Mutations at the interface between an antibody Fv and a YafQ family toxin

The target was a YafQ family toxin from a type II toxin-antitoxin system of Prevotellaceae. The site lay mostly on helices near its amino terminus, together with their connecting loop and neighbouring strands. All structures and outcomes described here are computed predictions, plausible but unverified by experiment.

Target sequence: MELKVTTQFKKDLKRYKHHVNLMNSLEIVLCRLQEEGEVAPEYLPHPLRGDYKDCMECHVMDDFLLIWFDKSEPVIKLLRLGSHAELFGKGKKK

Starting Fv: VH: EVQLVESGGGLVQPDGSLRLSCAVSGYKITKTDPLNWIRQTPGKGLEWVASVILFDMKAYNPSVKGRITISRDGSKNTFYLQMNSLRAEDTAVYYCAKSSLPGRHRVLDVWGQGTLVTVSS VL: DIQLTQSPSSLSASVGDRVTITCRASKSIDPDLGEGINWYQQKPGRAPKLLIYASSRLLSGVPSRFSGSGSGTHFTLTISSLQPEDFATYYCQQLEYWRWTFGQGTKVEIK

Residues are numbered sequentially along each chain, and those of the binder are marked heavy or light. At the start, heavy Phe55 in CDR-H2 sat in a hydrophobic patch formed by toxin Leu3, Val5, Phe9, Leu30 and Leu78. Heavy Met57 lay against toxin Leu13, and the light chain reached toxin Lys17, His18 and Asn21.

The first mutant, with histidine in place of heavy Phe55 and leucine in place of heavy Arg106, was predicted to be far less able to bind. It could not be placed reliably on the toxin. Heavy Arg106 in CDR-H3 had made no lasting contact, so the loss of the phenyl ring seemed the likelier cause, although the two effects were not separated.

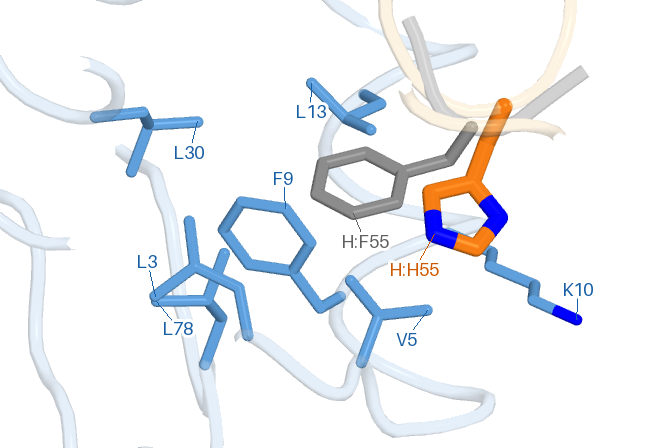
Histidine (orange) in place of heavy Phe55 (gray), with toxin residues including Leu3, Phe9 and Leu30 in blue. These views use one predicted model apiece and draw its polar contacts as dashes; the text counts only contacts that most of the models share.

With methionine in place of heavy Thr32 and valine in place of light Pro31, the binder was expected to bind about as strongly as the running best. The CDR-H1 threonine had only grazed toxin Leu3 and Gln34, whereas methionine rested against both and reached Leu30 and Cys31. In CDR-L1, valine lost the proline's faint contact with toxin Asn21. The added packing brought no net benefit, and neither mutation was kept.

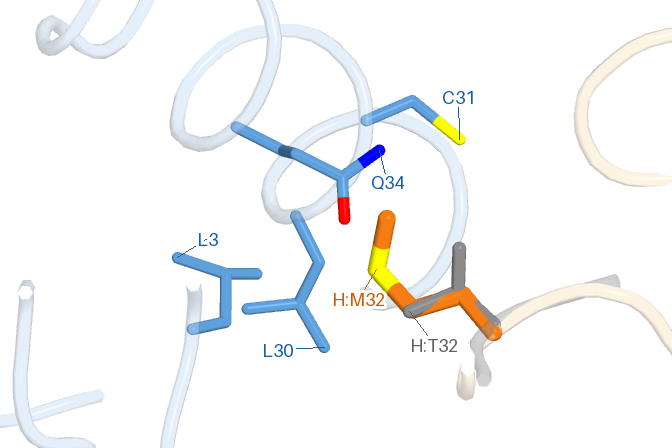
Methionine in place of heavy Thr32, with toxin Leu3, Leu30, Cys31 and Gln34.

Tyrosine was introduced in place of heavy Gly103 and alanine in place of light Tyr97, and computed binding was essentially unchanged. The CDR-H3 glycine had skimmed toxin Asn24, Glu27 and Ile28, and its replacement found no stable partner. In CDR-L3, alanine settled against toxin His18, which the original tyrosine had only brushed, while heavy Leu54 gained contact with toxin Leu13. The starting design remained the running best.

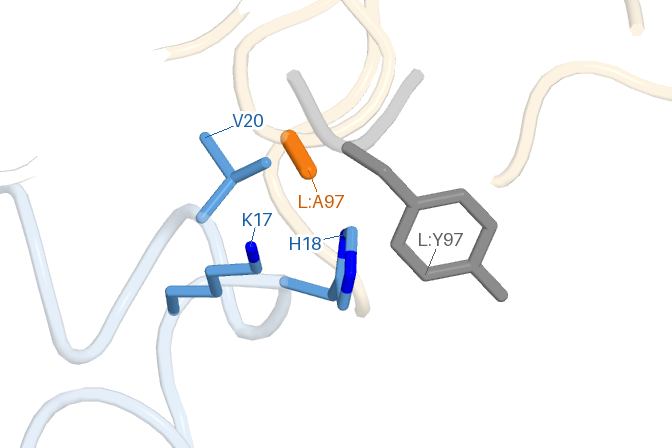
Alanine in place of light Tyr97, with toxin Lys17, His18 and Val20.

Methionine in place of heavy Leu54, with glutamate in place of heavy Ala59, had a favorable effect on predicted binding. Both lay in CDR-H2. Leucine had scarcely reached toxin Leu13 and Leu26, but the longer, flexible methionine fitted against both and against Glu27. Glutamate formed a salt bridge with toxin Lys17 where alanine had lacked a partner. Either mutation could have supplied the gain, and both were carried forward.

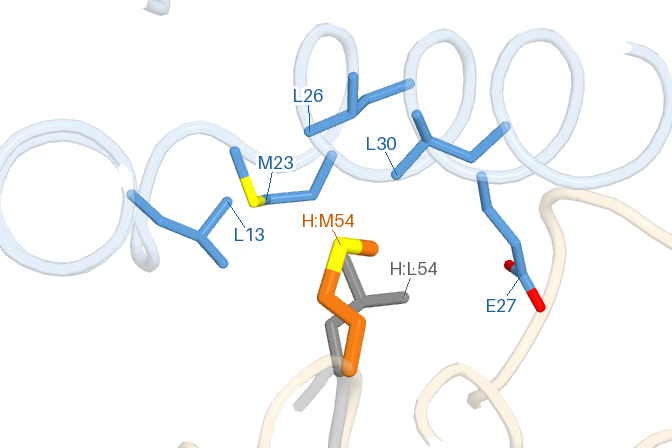
Methionine in place of heavy Leu54, with toxin Leu13, Met23, Leu26, Glu27 and Leu30.

Lysine in place of heavy Glu59 was predicted to leave the binder much less able to bind. The acidic partner of toxin Lys17 was gone, and no dependable complex emerged. Repulsion between the two lysines was a plausible reason, and glutamate was retained.

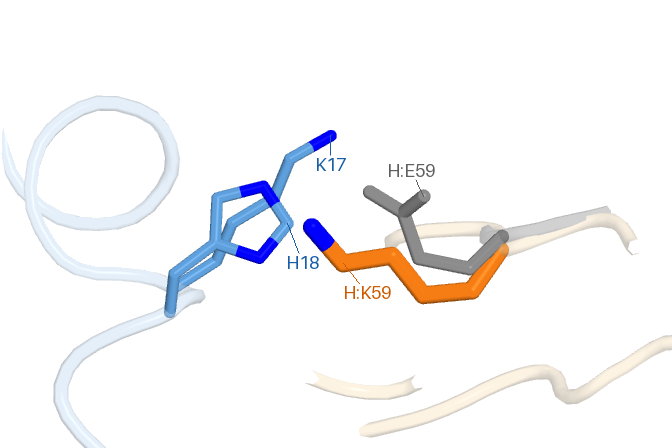
Lysine in place of heavy Glu59, overlaid on the earlier complex, with toxin Lys17 and His18.

Aspartate in place of heavy Phe55 gave a mutant expected to bind far more weakly than the running best. The phenyl ring had covered the hydrophobic patch, by now including toxin Leu13, and without it the binding geometry became uncertain. A short carboxylate would probably fill little of this space and be costly to remove from water.

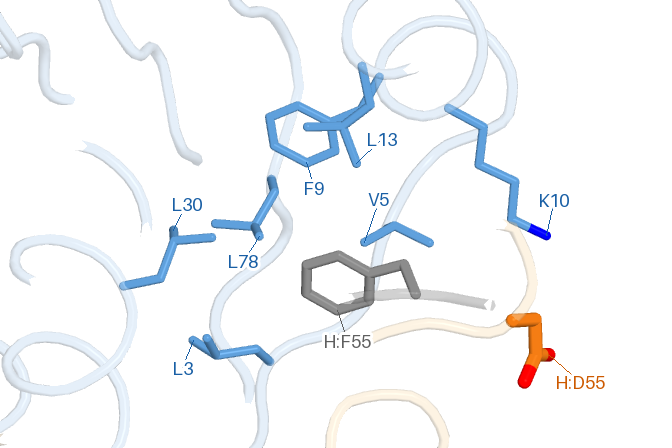
Aspartate in place of heavy Phe55, with toxin residues including Val5, Phe9 and Leu13.

When arginine was put in place of heavy Phe55 and glycine in place of light Asp32, the computed outcome was a steep decline in binding. The original residues had provided the hydrophobic packing and a backbone hydrogen bond to toxin Asn21, respectively, and the mutant's contacts could not be assigned. A positive charge appeared to suit the patch no better than a negative one, though glycine may have contributed.

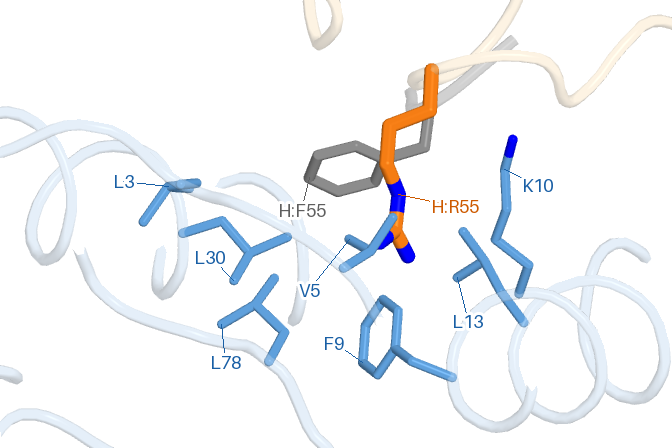
Arginine in place of heavy Phe55, overlaid on the earlier complex, with toxin residues including Phe9, Lys10 and Leu30.

Arginine in place of both heavy Gly103 and light Trp98 was strongly unfavorable for modelled binding. The glycine backbone had hydrogen-bonded to toxin Asn24 and Glu27. The CDR-L3 tryptophan had lain against toxin Lys17 and His18 and hydrogen-bonded to the backbone of that lysine. No credible arrangement replaced these contacts. Crowding at the glycine's position or added positive charge beside toxin Lys17 could have been responsible.

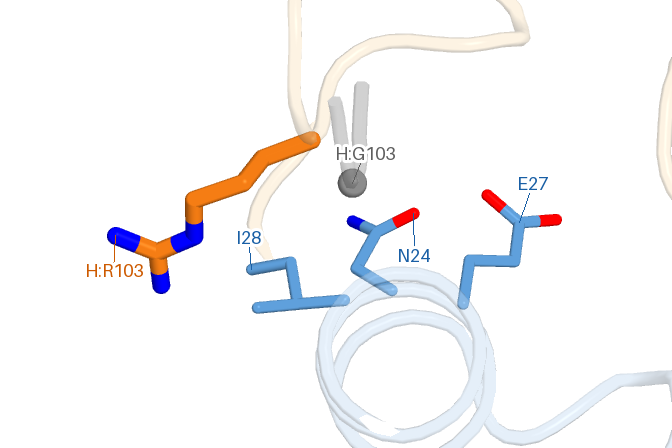
Arginine in place of heavy Gly103, with toxin Asn24, Glu27 and Ile28.

The mutant with asparagine in place of heavy Phe55 was predicted to be far less able to bind. Packing on the hydrophobic patch gave way to an ill-defined complex. Since asparagine is neutral, this suggested that a small polar side chain was a poor match even without a charge.

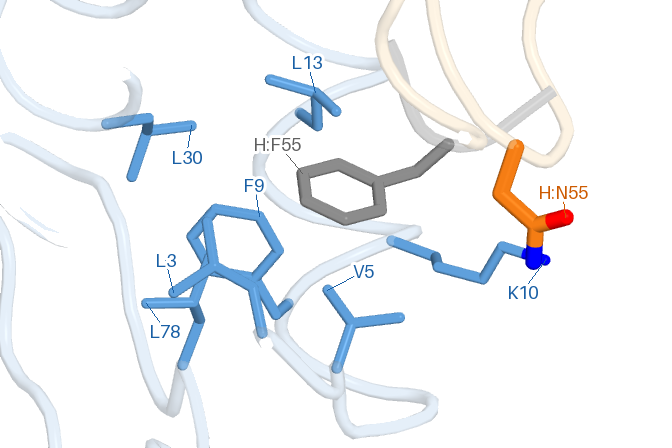
Asparagine in place of heavy Phe55, overlaid on the earlier complex, with toxin residues including Leu3, Phe9 and Leu78.

With tyrosine in place of heavy Phe55, the binder was expected to bind more weakly than the running best. The ring still met toxin Leu3, Val5, Leu30 and Leu78, but no longer Phe9 or Leu13. Elsewhere, light Leu33 gained backbone hydrogen bonds with toxin Val20 and Asn21, while heavy Gly103 lost its bond to toxin Glu27. Accommodating the hydroxyl may have shifted the binder, and phenylalanine stayed.

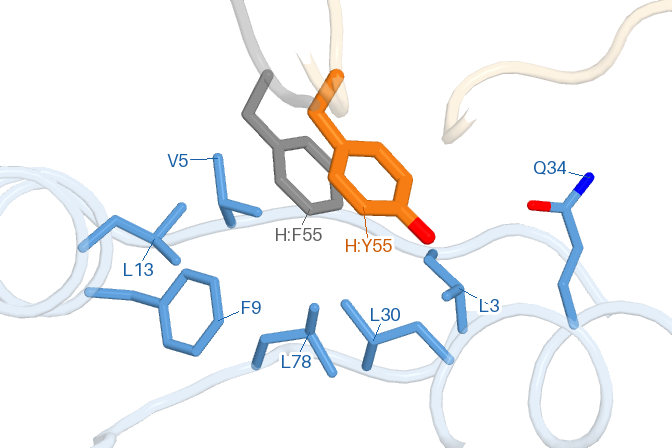
Tyrosine in place of heavy Phe55, with toxin residues including Leu3, Phe9, Leu13 and Leu30.

Valine was introduced in place of heavy Thr32, and computed binding improved. The threonine's marginal contacts with toxin Leu3 and Gln34 were exchanged for packing against Glu27 and Leu30. Valine has a similar shape, with a methyl where threonine has a hydroxyl, and probably made a compact fit at the edge of the hydrophobic patch. Although heavy Gly103 lost its bond to toxin Asn24 and light Trp98 its contact with toxin His18, this mutant became the running best.

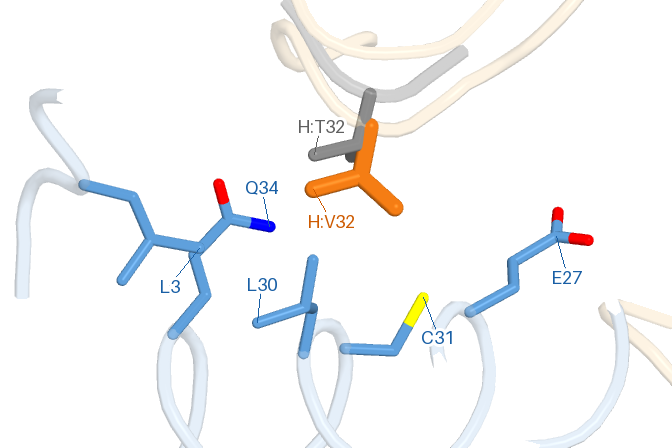
Valine in place of heavy Thr32, with toxin Leu3, Glu27, Leu30, Cys31 and Gln34.

Tryptophan in place of light Asp32 was roughly neutral for predicted binding. The backbone hydrogen bond to toxin Asn21 gave way to glancing contacts with His18, Val20 and Asn21. This CDR-L1 position seemed to contribute little, and the mutation was not adopted.

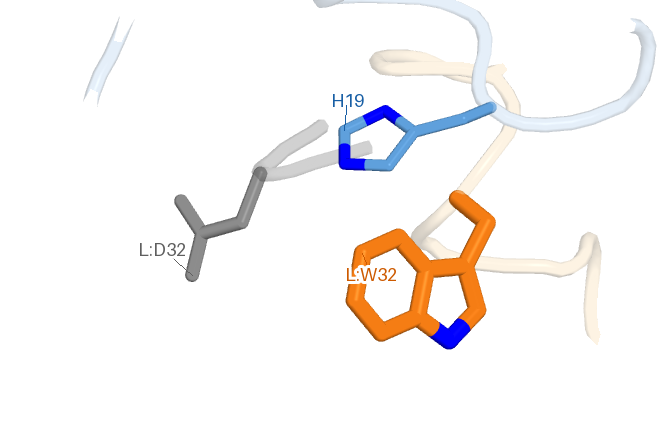
Tryptophan in place of light Asp32, with the earlier binder overlaid on the new complex and toxin His19 shown.

Glycine in place of heavy Phe55, with lysine in place of light Tyr97, was predicted to leave the binder far less able to bind. Lacking a side chain, glycine vacated the patch and only brushed toxin Val5, Lys10 and Leu13. Lysine kept the tyrosine's contact with toxin His18. Light Glu35 gained contacts with toxin Val20 and Asn24, but heavy Thr30 lost a hydrogen bond to toxin Gln34. The mutant was set aside.

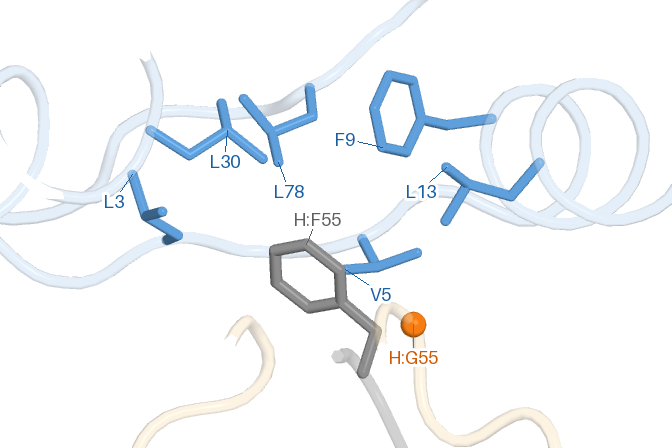
Glycine in place of heavy Phe55, with toxin residues including Val5, Phe9 and Leu13.

Evaluated alone, lysine in place of light Tyr97 gave a binder expected to bind more strongly than the running best. Lysine lay against toxin His18 as tyrosine had, and light Trp98 regained its contact with that histidine. These small differences did not fully explain the gain. The mutation was carried forward, and the result pointed to glycine as the cause of the preceding loss.

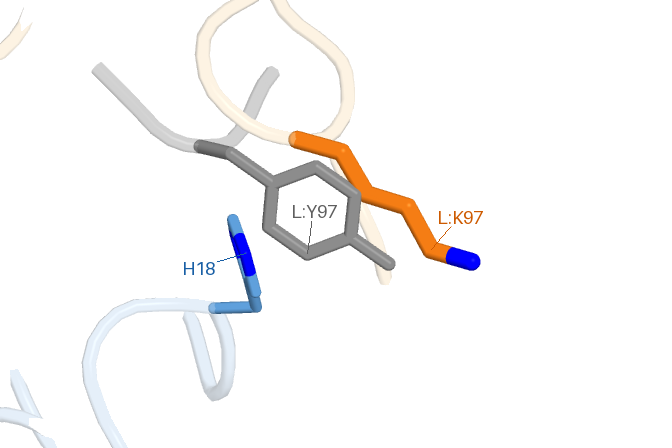
Lysine in place of light Tyr97, with toxin His18.

When methionine was put in place of light Trp98, computed binding showed little change. The hydrogen bond to the backbone of toxin Lys17 disappeared, but methionine kept contact with His18 and added Val20 and Met23. The wider nonpolar contact may have offset the lost bond. Tryptophan was retained.

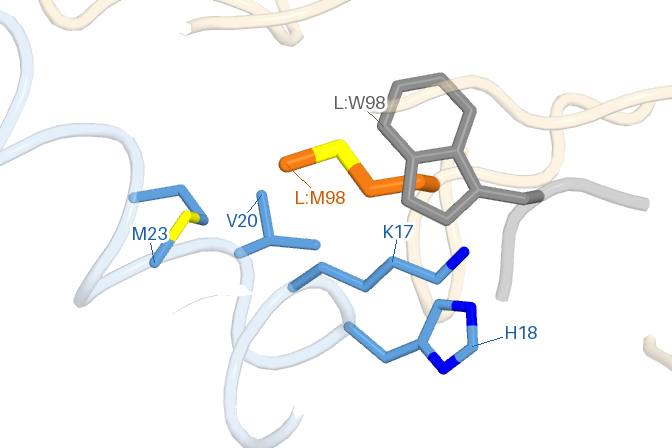
Methionine in place of light Trp98, with toxin Lys17, His18, Val20 and Met23.

Histidine in place of heavy Phe55, this time alone, was strongly unfavorable for modelled binding. It touched toxin Val5 and Leu13 but gave up Leu3, Phe9, Leu30 and Leu78. Aromaticity was apparently insufficient when the ring was smaller and more polar.

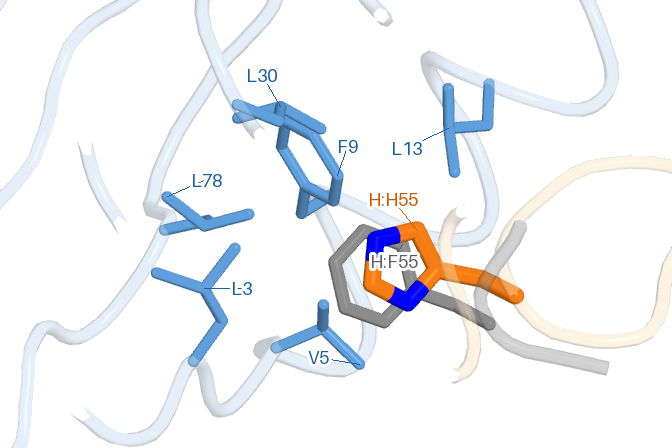
Histidine in place of heavy Phe55, with toxin Leu3, Val5, Phe9, Leu13, Leu30 and Leu78.

The best design overall carried valine in place of heavy Thr32, methionine in place of heavy Leu54, glutamate in place of heavy Ala59 and lysine in place of light Tyr97. It was predicted to bind far better than the starting Fv, through a confidently modelled interface.

Final Fv: VH: EVQLVESGGGLVQPDGSLRLSCAVSGYKITKVDPLNWIRQTPGKGLEWVASVIMFDMKEYNPSVKGRITISRDGSKNTFYLQMNSLRAEDTAVYYCAKSSLPGRHRVLDVWGQGTLVTVSS VL: DIQLTQSPSSLSASVGDRVTITCRASKSIDPDLGEGINWYQQKPGRAPKLLIYASSRLLSGVPSRFSGSGSGTHFTLTISSLQPEDFATYYCQQLEKWRWTFGQGTKVEIK

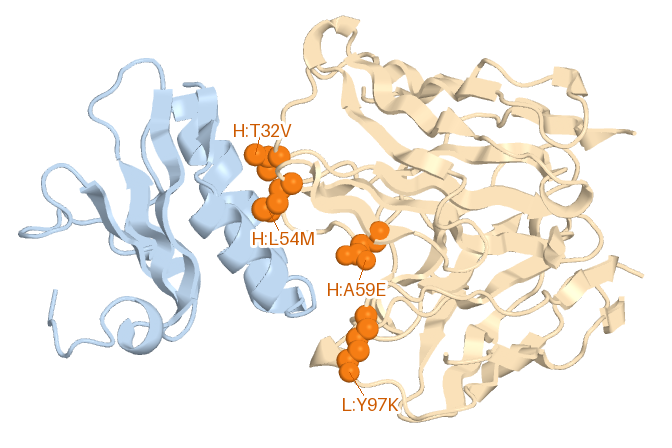
The final complex, with the toxin in pale blue, the binder in pale orange and the mutated side chains as orange spheres.

Above all, the predictions favored phenylalanine at heavy position 55, set against toxin Leu3, Val5, Phe9, Leu13, Leu30 and Leu78. Around it they favored nonpolar side chains, with valine at heavy position 32 against toxin Glu27 and Leu30, and methionine at heavy position 54 reaching toxin Leu13, Met23 and Leu26. The methionine's benefit was never separated from that of glutamate at heavy position 59, which paired with toxin Lys17. Beside toxin His18, lysine was preferred to tyrosine at light position 97, while light position 98 accepted tryptophan or methionine and light position 32 tolerated added bulk. The predictions argued against charged, polar or very small residues at heavy position 55, where even tyrosine fell short, against lysine at heavy position 59, and against arginines placed together at heavy position 103 and light position 98.